Designing a minibinder against a DUF1398 family protein from Enterobacteriaceae

Target sequence: MEFNEMIHGLFQQVRSKSNFFRFLTDLKHNNVSYYIYFVATGNVKIVTKADTYISMKSHRGLIKINAHASSGLAQIAAKRHFTGITEFDQYCQELARAGVFKWVVDIEDETRHYWSKDNTLLHTENFIKPT

Starting binder sequence: MDSVFVFFPIPASKEETFEAVKEYVKKKIAPFEVDGKEVTAKKLDFFLDDDDYMIVIEFYNDEDWDLFIKSPIFKELEKMLEEQ

This is the structural model for those sequences.
Amino acid sequence: MEFNEMIHGLFQQVRSKSNFFRFLTDLKHNNVSYYIYFVATGNVKIVTKADTYISMKSHRGLIKINAHASSGLAQIAAKRHFTGITEFDQYCQELARAGVFKWVVDIEDETRHYWSKDNTLLHTENFIKPT
Amino acid sequence: MDSVFVFFPIPASKEETFEAVKEYVKKKIAPFEVDGKEVTAKKLDFFLDDDDYMIVIEFYNDEDWDLFIKSPIFKELEKMLEEQ
């Protein structure tokens, strides 16, 4: 199986919080350093430790993004999703209303950073490991 | 009430695609007409963010966004972005 096809498969299979740590483990085993999720398109840029990258196009519909960015709304959107209140689609919609342009998942640091279009850091979180 | 935007990342390795899309957007989106209604983009931004060119289109309101997403201009834009 080609590396690009395998990475695409991993992203297509991730569905919920319960699958997320297996997903991170698989990405780490495949030398992924971080990935970027672009909120308007659902496109993903995946960067390896060898400084190569894969661009994954999404067939998701476009989401308009509020031109006014809000750290408070971004934090609320993330909290609602990772405590199980919203599914992934609603999470993306709430982030878009918060003015989130992209989020960056760092595989090694196990962090997620949420950014506005003007490169303002709106929210940061560490992954909560299952017990 | 608030203005809204969308953006399209294009890998920096595809500069020809970026230039073609940029020129298309500049020509077609200020202004355009759908069903007799004129729509003008509030702002167009073109910049490099890390290794991705960004094309950003801001609309004054949700109605202008809805007209854009249904327009033949958006359909052509999608086609141009798929040809990379």

Every structure and binding outcome described here was computed, and none was measured by experiment.

1. The first step applied V4L/E82L to the starting design, which served as the template, meaning the best design so far. Binder V4, on the first strand, lay against target K64, while E82, on the third helix, only grazed target K57. The predicted comparison favored the template by a wide margin. The variant could not be placed reliably on the target. Leucine may have crowded the strand or removed a useful charge from the helix, but the effects could not be separated.

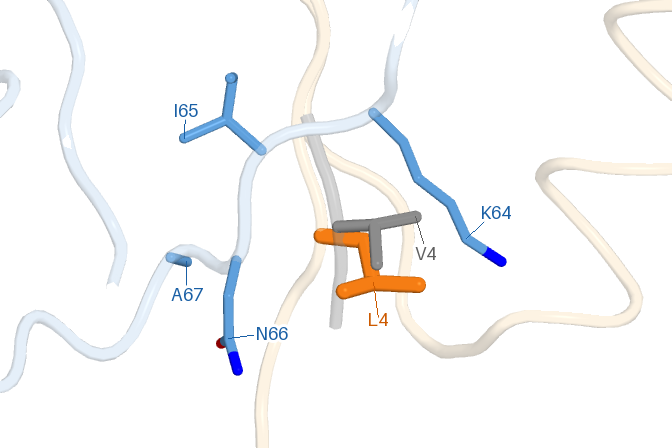
V4L beside target K64, I65, N66 and A67, with the old side chain gray, the new one orange and target residues blue. Only one of the repeated predictions is pictured each time, with dashes for its possible hydrogen bonds; the text goes by what most predictions agree on, which may be fewer bonds.

2. W65E changed a tryptophan on the binder's second helix that rested against target L62 and K64. As a variant of the template, it was predicted to be a much weaker binder. No dependable binding arrangement emerged. Although glutamate can pair with lysine, it offers little to cover a leucine or the hydrocarbon part of a lysine side chain, and that nonpolar cover was probably what mattered.

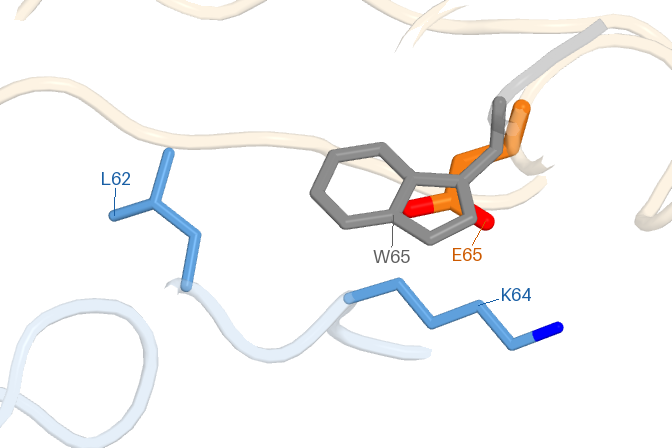
W65E with target L62 and K64.

3. F5T/F8D replaced two aromatic residues on the binder's first strand. F5 formed a backbone-to-backbone hydrogen bond with target I65 and nestled among I65, N66, A67, F101 and K117, while F8 touched target L62. The variant's predicted affinity was far lower than the template's. Its position on the target was uncertain. Exchanging large rings for small polar groups probably stripped the strand of hydrophobic support, though the loss could not be divided between the substitutions.

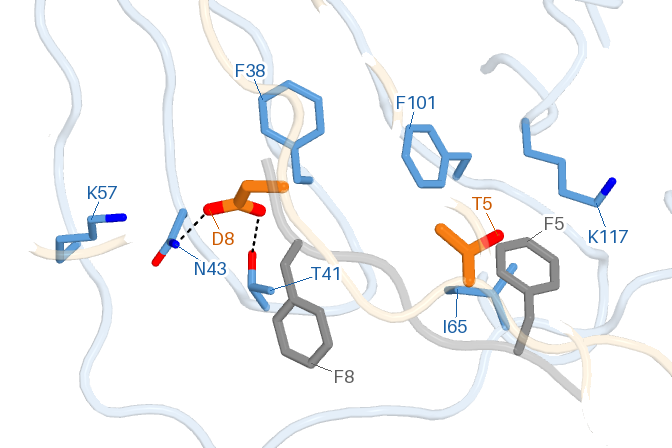
F5T/F8D amid target residues including F38, T41, I65, F101 and K117.

4. F7M/P9V altered the same strand. Binder F7 contacted target F38, A40, I65 and F101, and P9 lay against F38. With these substitutions, the binder was expected to grip the target about as well as before, and the template was retained. M7 kept only F101, while V9 still met F38. Binder D45 lost its salt bridge to target K117, and binder M54 left F38 and F101. The tie suggested that these lost contacts were dispensable or somehow offset.

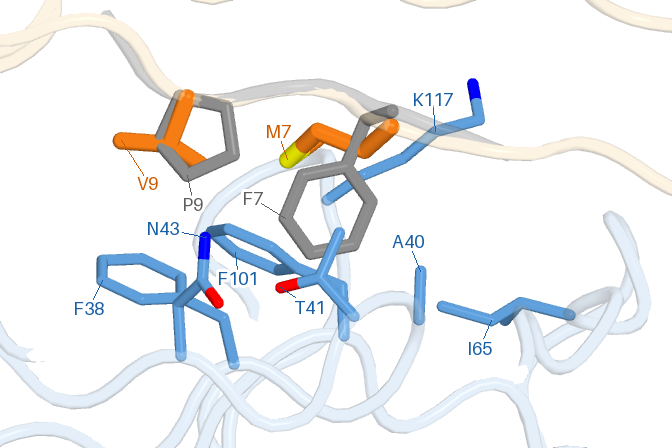
F7M/P9V near target F38, A40, I65 and F101.

5. P9Q/Q84M changed the binder proline beside target F38 and the C-terminal glutamine, which leaned on target K57. After these substitutions, predicted affinity was higher, and the variant became the template. Q9 kept F38, reached target N43, and hydrogen-bonded to both T41 and N43, whereas M84 found no lasting partner. Binder F7 also gained target T41, while binder M54 lost target F38 and binder I69 lost target L62. Glutamine's amide can donate and accept hydrogen bonds, making it a plausible source of the gain, although it was not introduced alone.

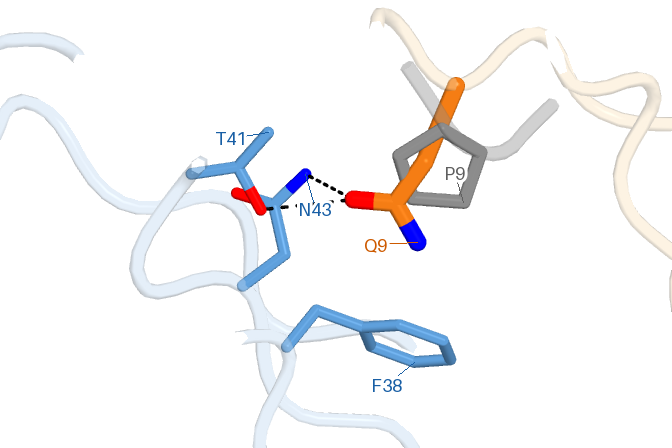
P9Q with target F38, T41 and N43.

6. M1S/W65E combined a substitution at the binder's N-terminus, where M1 brushed target N66, with replacement of the tryptophan covering target L62 and K64. Against the new template, the variant was at a large predicted disadvantage. It had no credible placement on the target. W65E alone had done the same in step 2, so it was probably sufficient here, leaving the effect of M1S unknown.

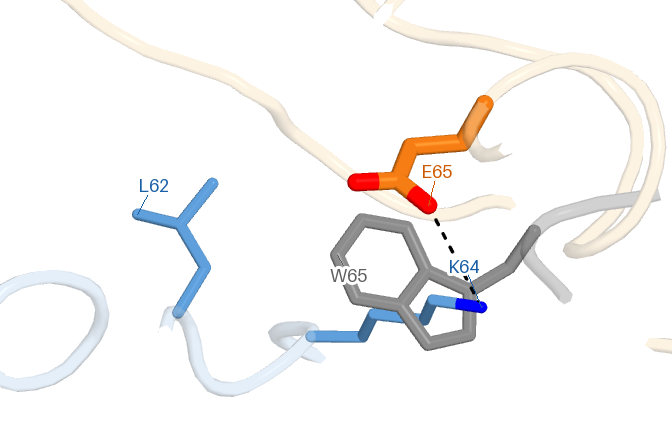
W65E in the updated template, beside target L62 and K64.

7. D62R/L81I affected the binder's second and third helices. In this template, D62 formed a salt bridge with target K64, and L81 made only glancing contact with target K57. The variant was modelled as a much weaker binder. It adopted a different orientation, with neither new residue steadily touching the target. Arginine put a positive charge where an acid had faced lysine, so repulsion was a reasonable explanation, though L81I may have contributed.

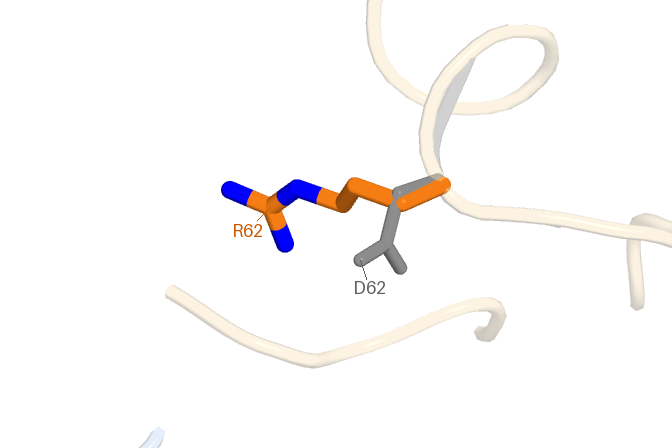
D62R with the old binder overlaid on the new pose and no target residue near enough to draw.

8. F5A removed the binder ring that sat among target I65, N66, A67, F101 and K117. The variant's affinity appeared far lower in the prediction, and no trustworthy complex was obtained. Alanine can still form backbone hydrogen bonds, so the pairing with target I65 probably needed a large side chain to hold it in place.

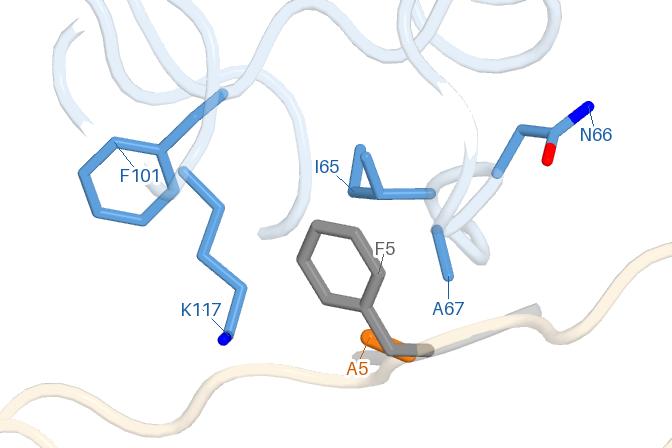
F5A with target I65, N66, A67, F101 and K117.

9. F7I/D51E changed binder F7, which touched target F38, A40, T41, I65 and F101, and binder D51, a loop residue salt-bridged to target K45. With this pair, the predicted grip was much worse. I7 retained only A40 and F101, and E51 lay against target Y53 instead of pairing with K45. Binder M54 regained target F38, but binder V6 and F8 lost target K64 and L62, respectively. Isoleucine's branching near the backbone or glutamate's extra length may have disturbed the fit.

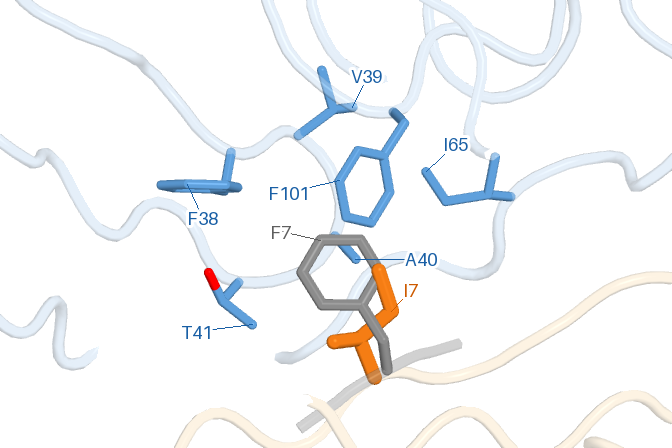
F7I with target F38, A40, T41, I65 and F101.

10. F5H put a different ring into the binder's site beside target I65, N66, A67, F101 and K117. After this substitution, expected affinity was much lower. The variant had no well-defined position on the target. Histidine is aromatic but smaller and more polar than phenylalanine, which suggested that this site needed hydrophobic bulk as well as a flat shape.

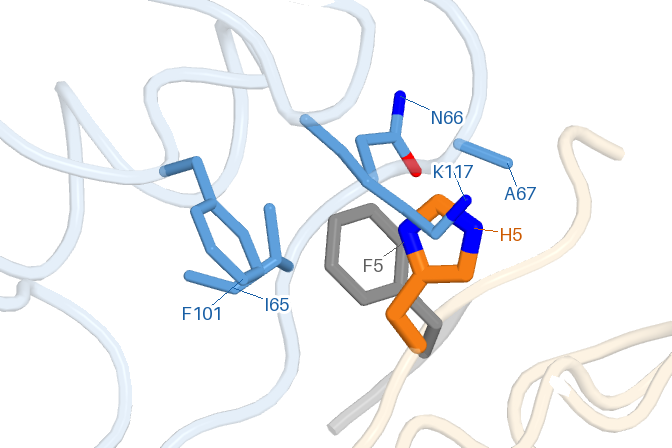
F5H with target I65, N66, A67, F101 and K117.

11. D62S replaced the binder aspartate that was salt-bridged to target K64. In predicted binding, the template held a large advantage. Where the variant would sit remained unresolved. Serine is polar but neutral, so simply losing the acid seemed to be costly, even without the repulsion proposed in step 7.

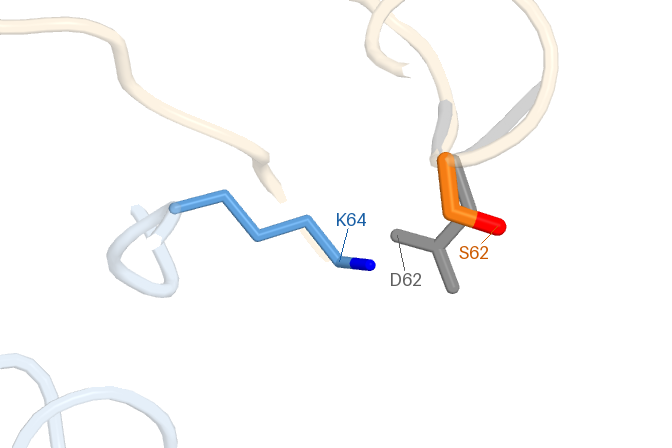
D62S overlaid on the earlier design's pose, beside target K64.

12. V4A shortened a binder side chain that now contacted both target K64 and I65. As a variant of the template, it was computed to bind far more weakly, and it could not be positioned with any certainty. Valine favors strand conformations and offers more nonpolar surface than alanine. Leucine had also fared badly, albeit alongside E82L, so valine's compact, branched shape may have suited this spot particularly well.

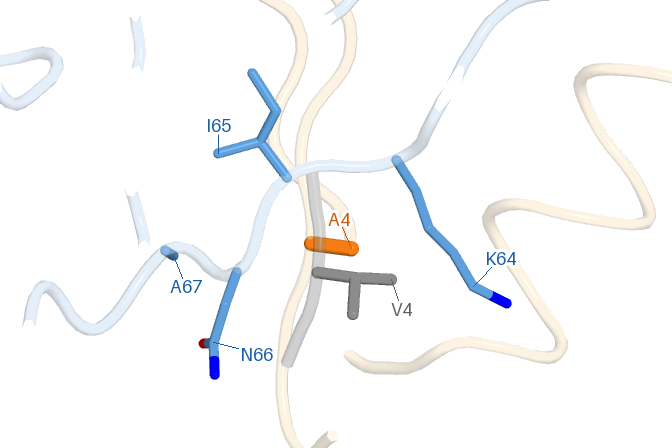
V4A with target K64, I65, N66 and A67.

13. F8S replaced the binder ring lying against target L62. The variant's predicted affinity fell far below the template's. S8 only skimmed target T41, and renewed contact between binder M54 and target F38 did not compensate. A small polar residue probably left L62 poorly covered, a reading consistent with the aspartate tried here in step 3.

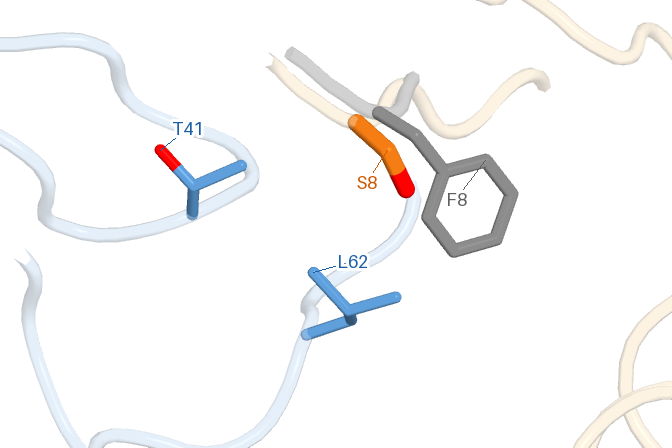
F8S with target T41 and L62.

14. F7A trimmed the binder side chain touching target F38, A40, T41, I65 and F101. With this substitution, the binder was predicted to grip the target better, and it became the template. A7 touched only F101. Binder V6 exchanged target K64 for A40, binder F8 gained target T41, and binder M54 regained target F38. Removing the ring may have let neighboring residues settle more comfortably, room that the larger methionine and isoleucine might not have offered. A residue with many contacts was therefore not necessarily the best choice.

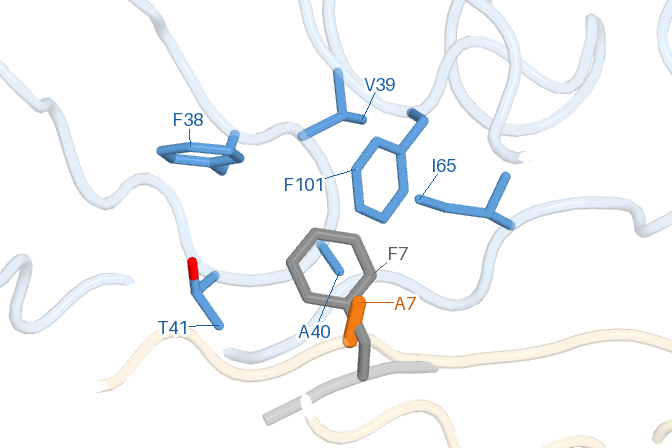
F7A with target F38, A40, T41, I65 and F101.

15. F5M/L81T changed binder F5, still set among target I65, N66, A67, F101 and K117, and binder L81, whose backbone hydrogen-bonded to target K57. After these substitutions, modelled affinity was lower. Both backbone hydrogen bonds survived, and M5 touched I65, A67 and K117 but lost N66 and F101. Binder V4, V6 and F8 each lost a contact, while Q9 and D45 gained some. Methionine's hydrophobic bulk may explain why the decline was milder than with alanine or histidine, although the share due to L81T was unknown.

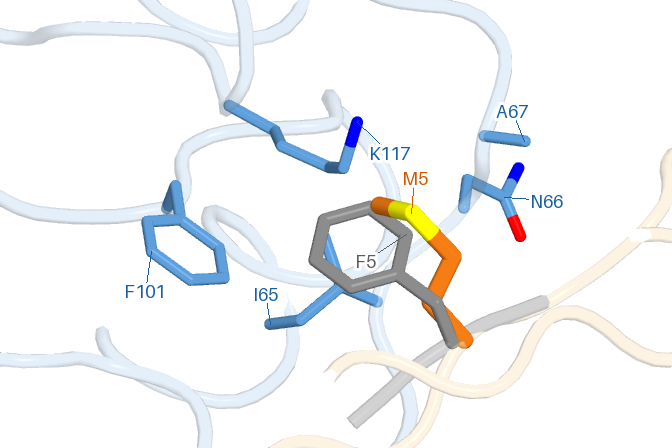
F5M with target I65, N66, A67, F101 and K117.

16. S13K added a positive charge to a binder loop where serine had no consistent contact with the target. The predicted comparison was a tie, and the template stayed unchanged. K13 also made no lasting contact, so the position was probably too far from the interface to matter.

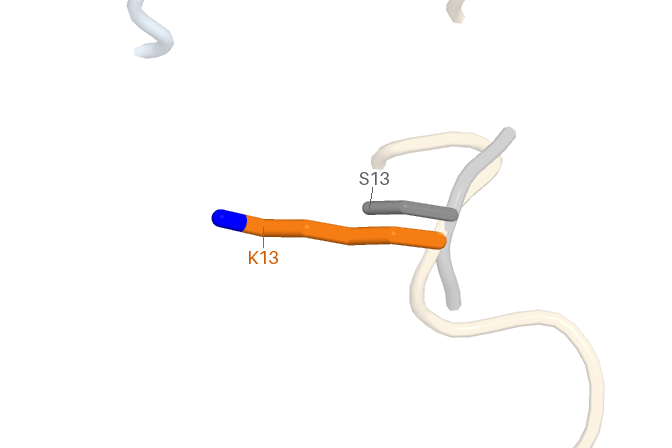
S13K, with no target residue near enough to draw.

17. D50P/D62A removed two binder acids: D50, in a loop and paired with target K45, and D62, paired with target K64. The variant was predicted to be a much weaker binder. Neither replacement held on to the target, and the binder shifted, separating its V6, A7 and F8 from target A40, F101 and T41, respectively. Step 11 suggested that losing D62 could have been enough, so the cost of D50P remained uncertain.

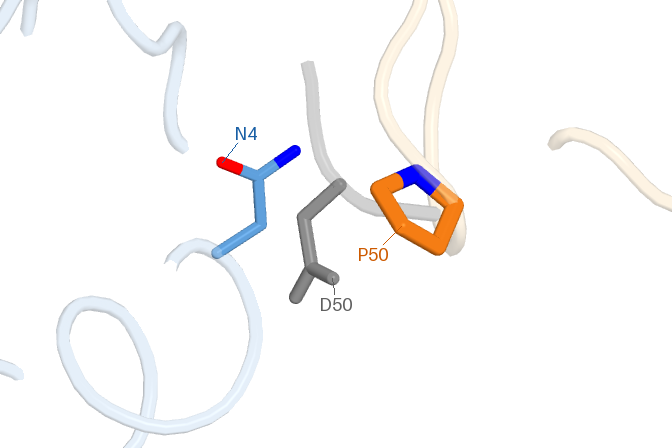
D50P with the old binder overlaid on the new pose, near target N4.

18. Q9K replaced the binder glutamine that lay against target F38 and hydrogen-bonded to T41 and N43. The variant's computed affinity was far below the template's. K9 kept F38 but hydrogen-bonded to target S55 instead. Binder V6 moved from target A40 to L62, F8 lost target T41, and E82 lost a backbone hydrogen bond to target K57. Lysine cannot reproduce an amide's bonding pattern, and its charge may have been unwelcome near target K45.

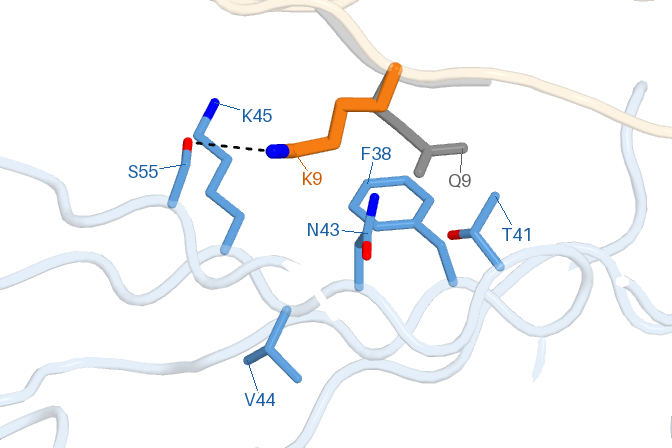
Q9K with target F38, T41, N43, K45 and S55.

19. M54I/W65F changed binder M54, on the fifth strand and against target F38 and F101, and binder W65, against target L62 and K64. With this pair, the predicted grip was better, and both substitutions were kept. I54 retained only F101, and F65 only K64. Binder V6 reached target L62, P11 met target Y53, and D50 gained a hydrogen bond to target Y34. Meanwhile, binder F5 lost target F101, and binder D51 lost target K45 and Y53. Unlike glutamate, phenylalanine preserved a nonpolar face at position 65. The more compact side chains may have eased the overall fit, but neither could be credited alone.

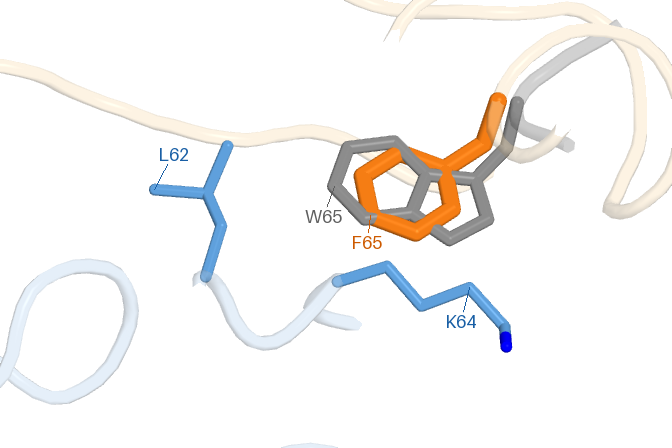
W65F with target L62 and K64.

The best design overall came from step 19. It carried F7A/P9Q/M54I/W65F/Q84M and was predicted to bind far better than the starting design, with a confidently modelled interface.

Final binder sequence: MDSVFVAFQIPASKEETFEAVKEYVKKKIAPFEVDGKEVTAKKLDFFLDDDDYIIVIEFYNDEDFDLFIKSPIFKELEKMLEEM

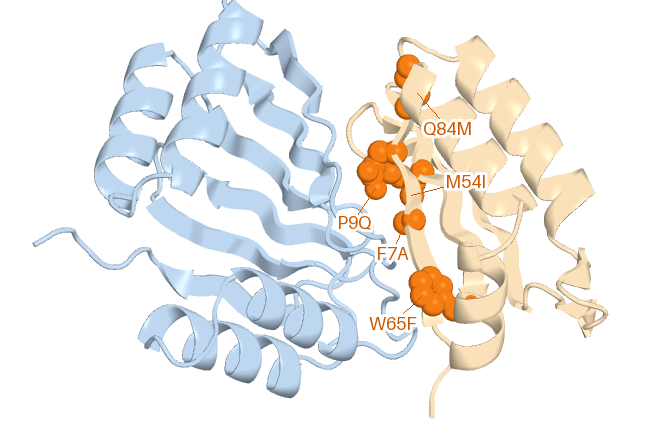
The final complex, with the target pale blue, the binder pale orange and side chains that differ from the start shown as orange spheres.

The predictions favored a binder built around its first strand, with the backbones of S3 and F5 hydrogen-bonded to target A67 and I65. That strand did best with valine at position 4 against target K64 and I65, and phenylalanine at position 5 against target I65, N66, A67 and K117. Alanine was preferred at position 7 beside target F101, phenylalanine at position 8 over target L62, and glutamine at position 9, bonding to target T41 and N43.

Around this strand, the models favored an acid at binder position 62 and an aromatic ring at position 65, both beside target K64. The final design also placed I54 against target F101, D49 opposite target K102, and D50 and D52 opposite target K45, though none of these was tested alone. The predictions argued against small or polar residues at binder positions 5 and 8, alanine at 4, lysine at 9, glutamate at 65, and loss of the negative charge at 62.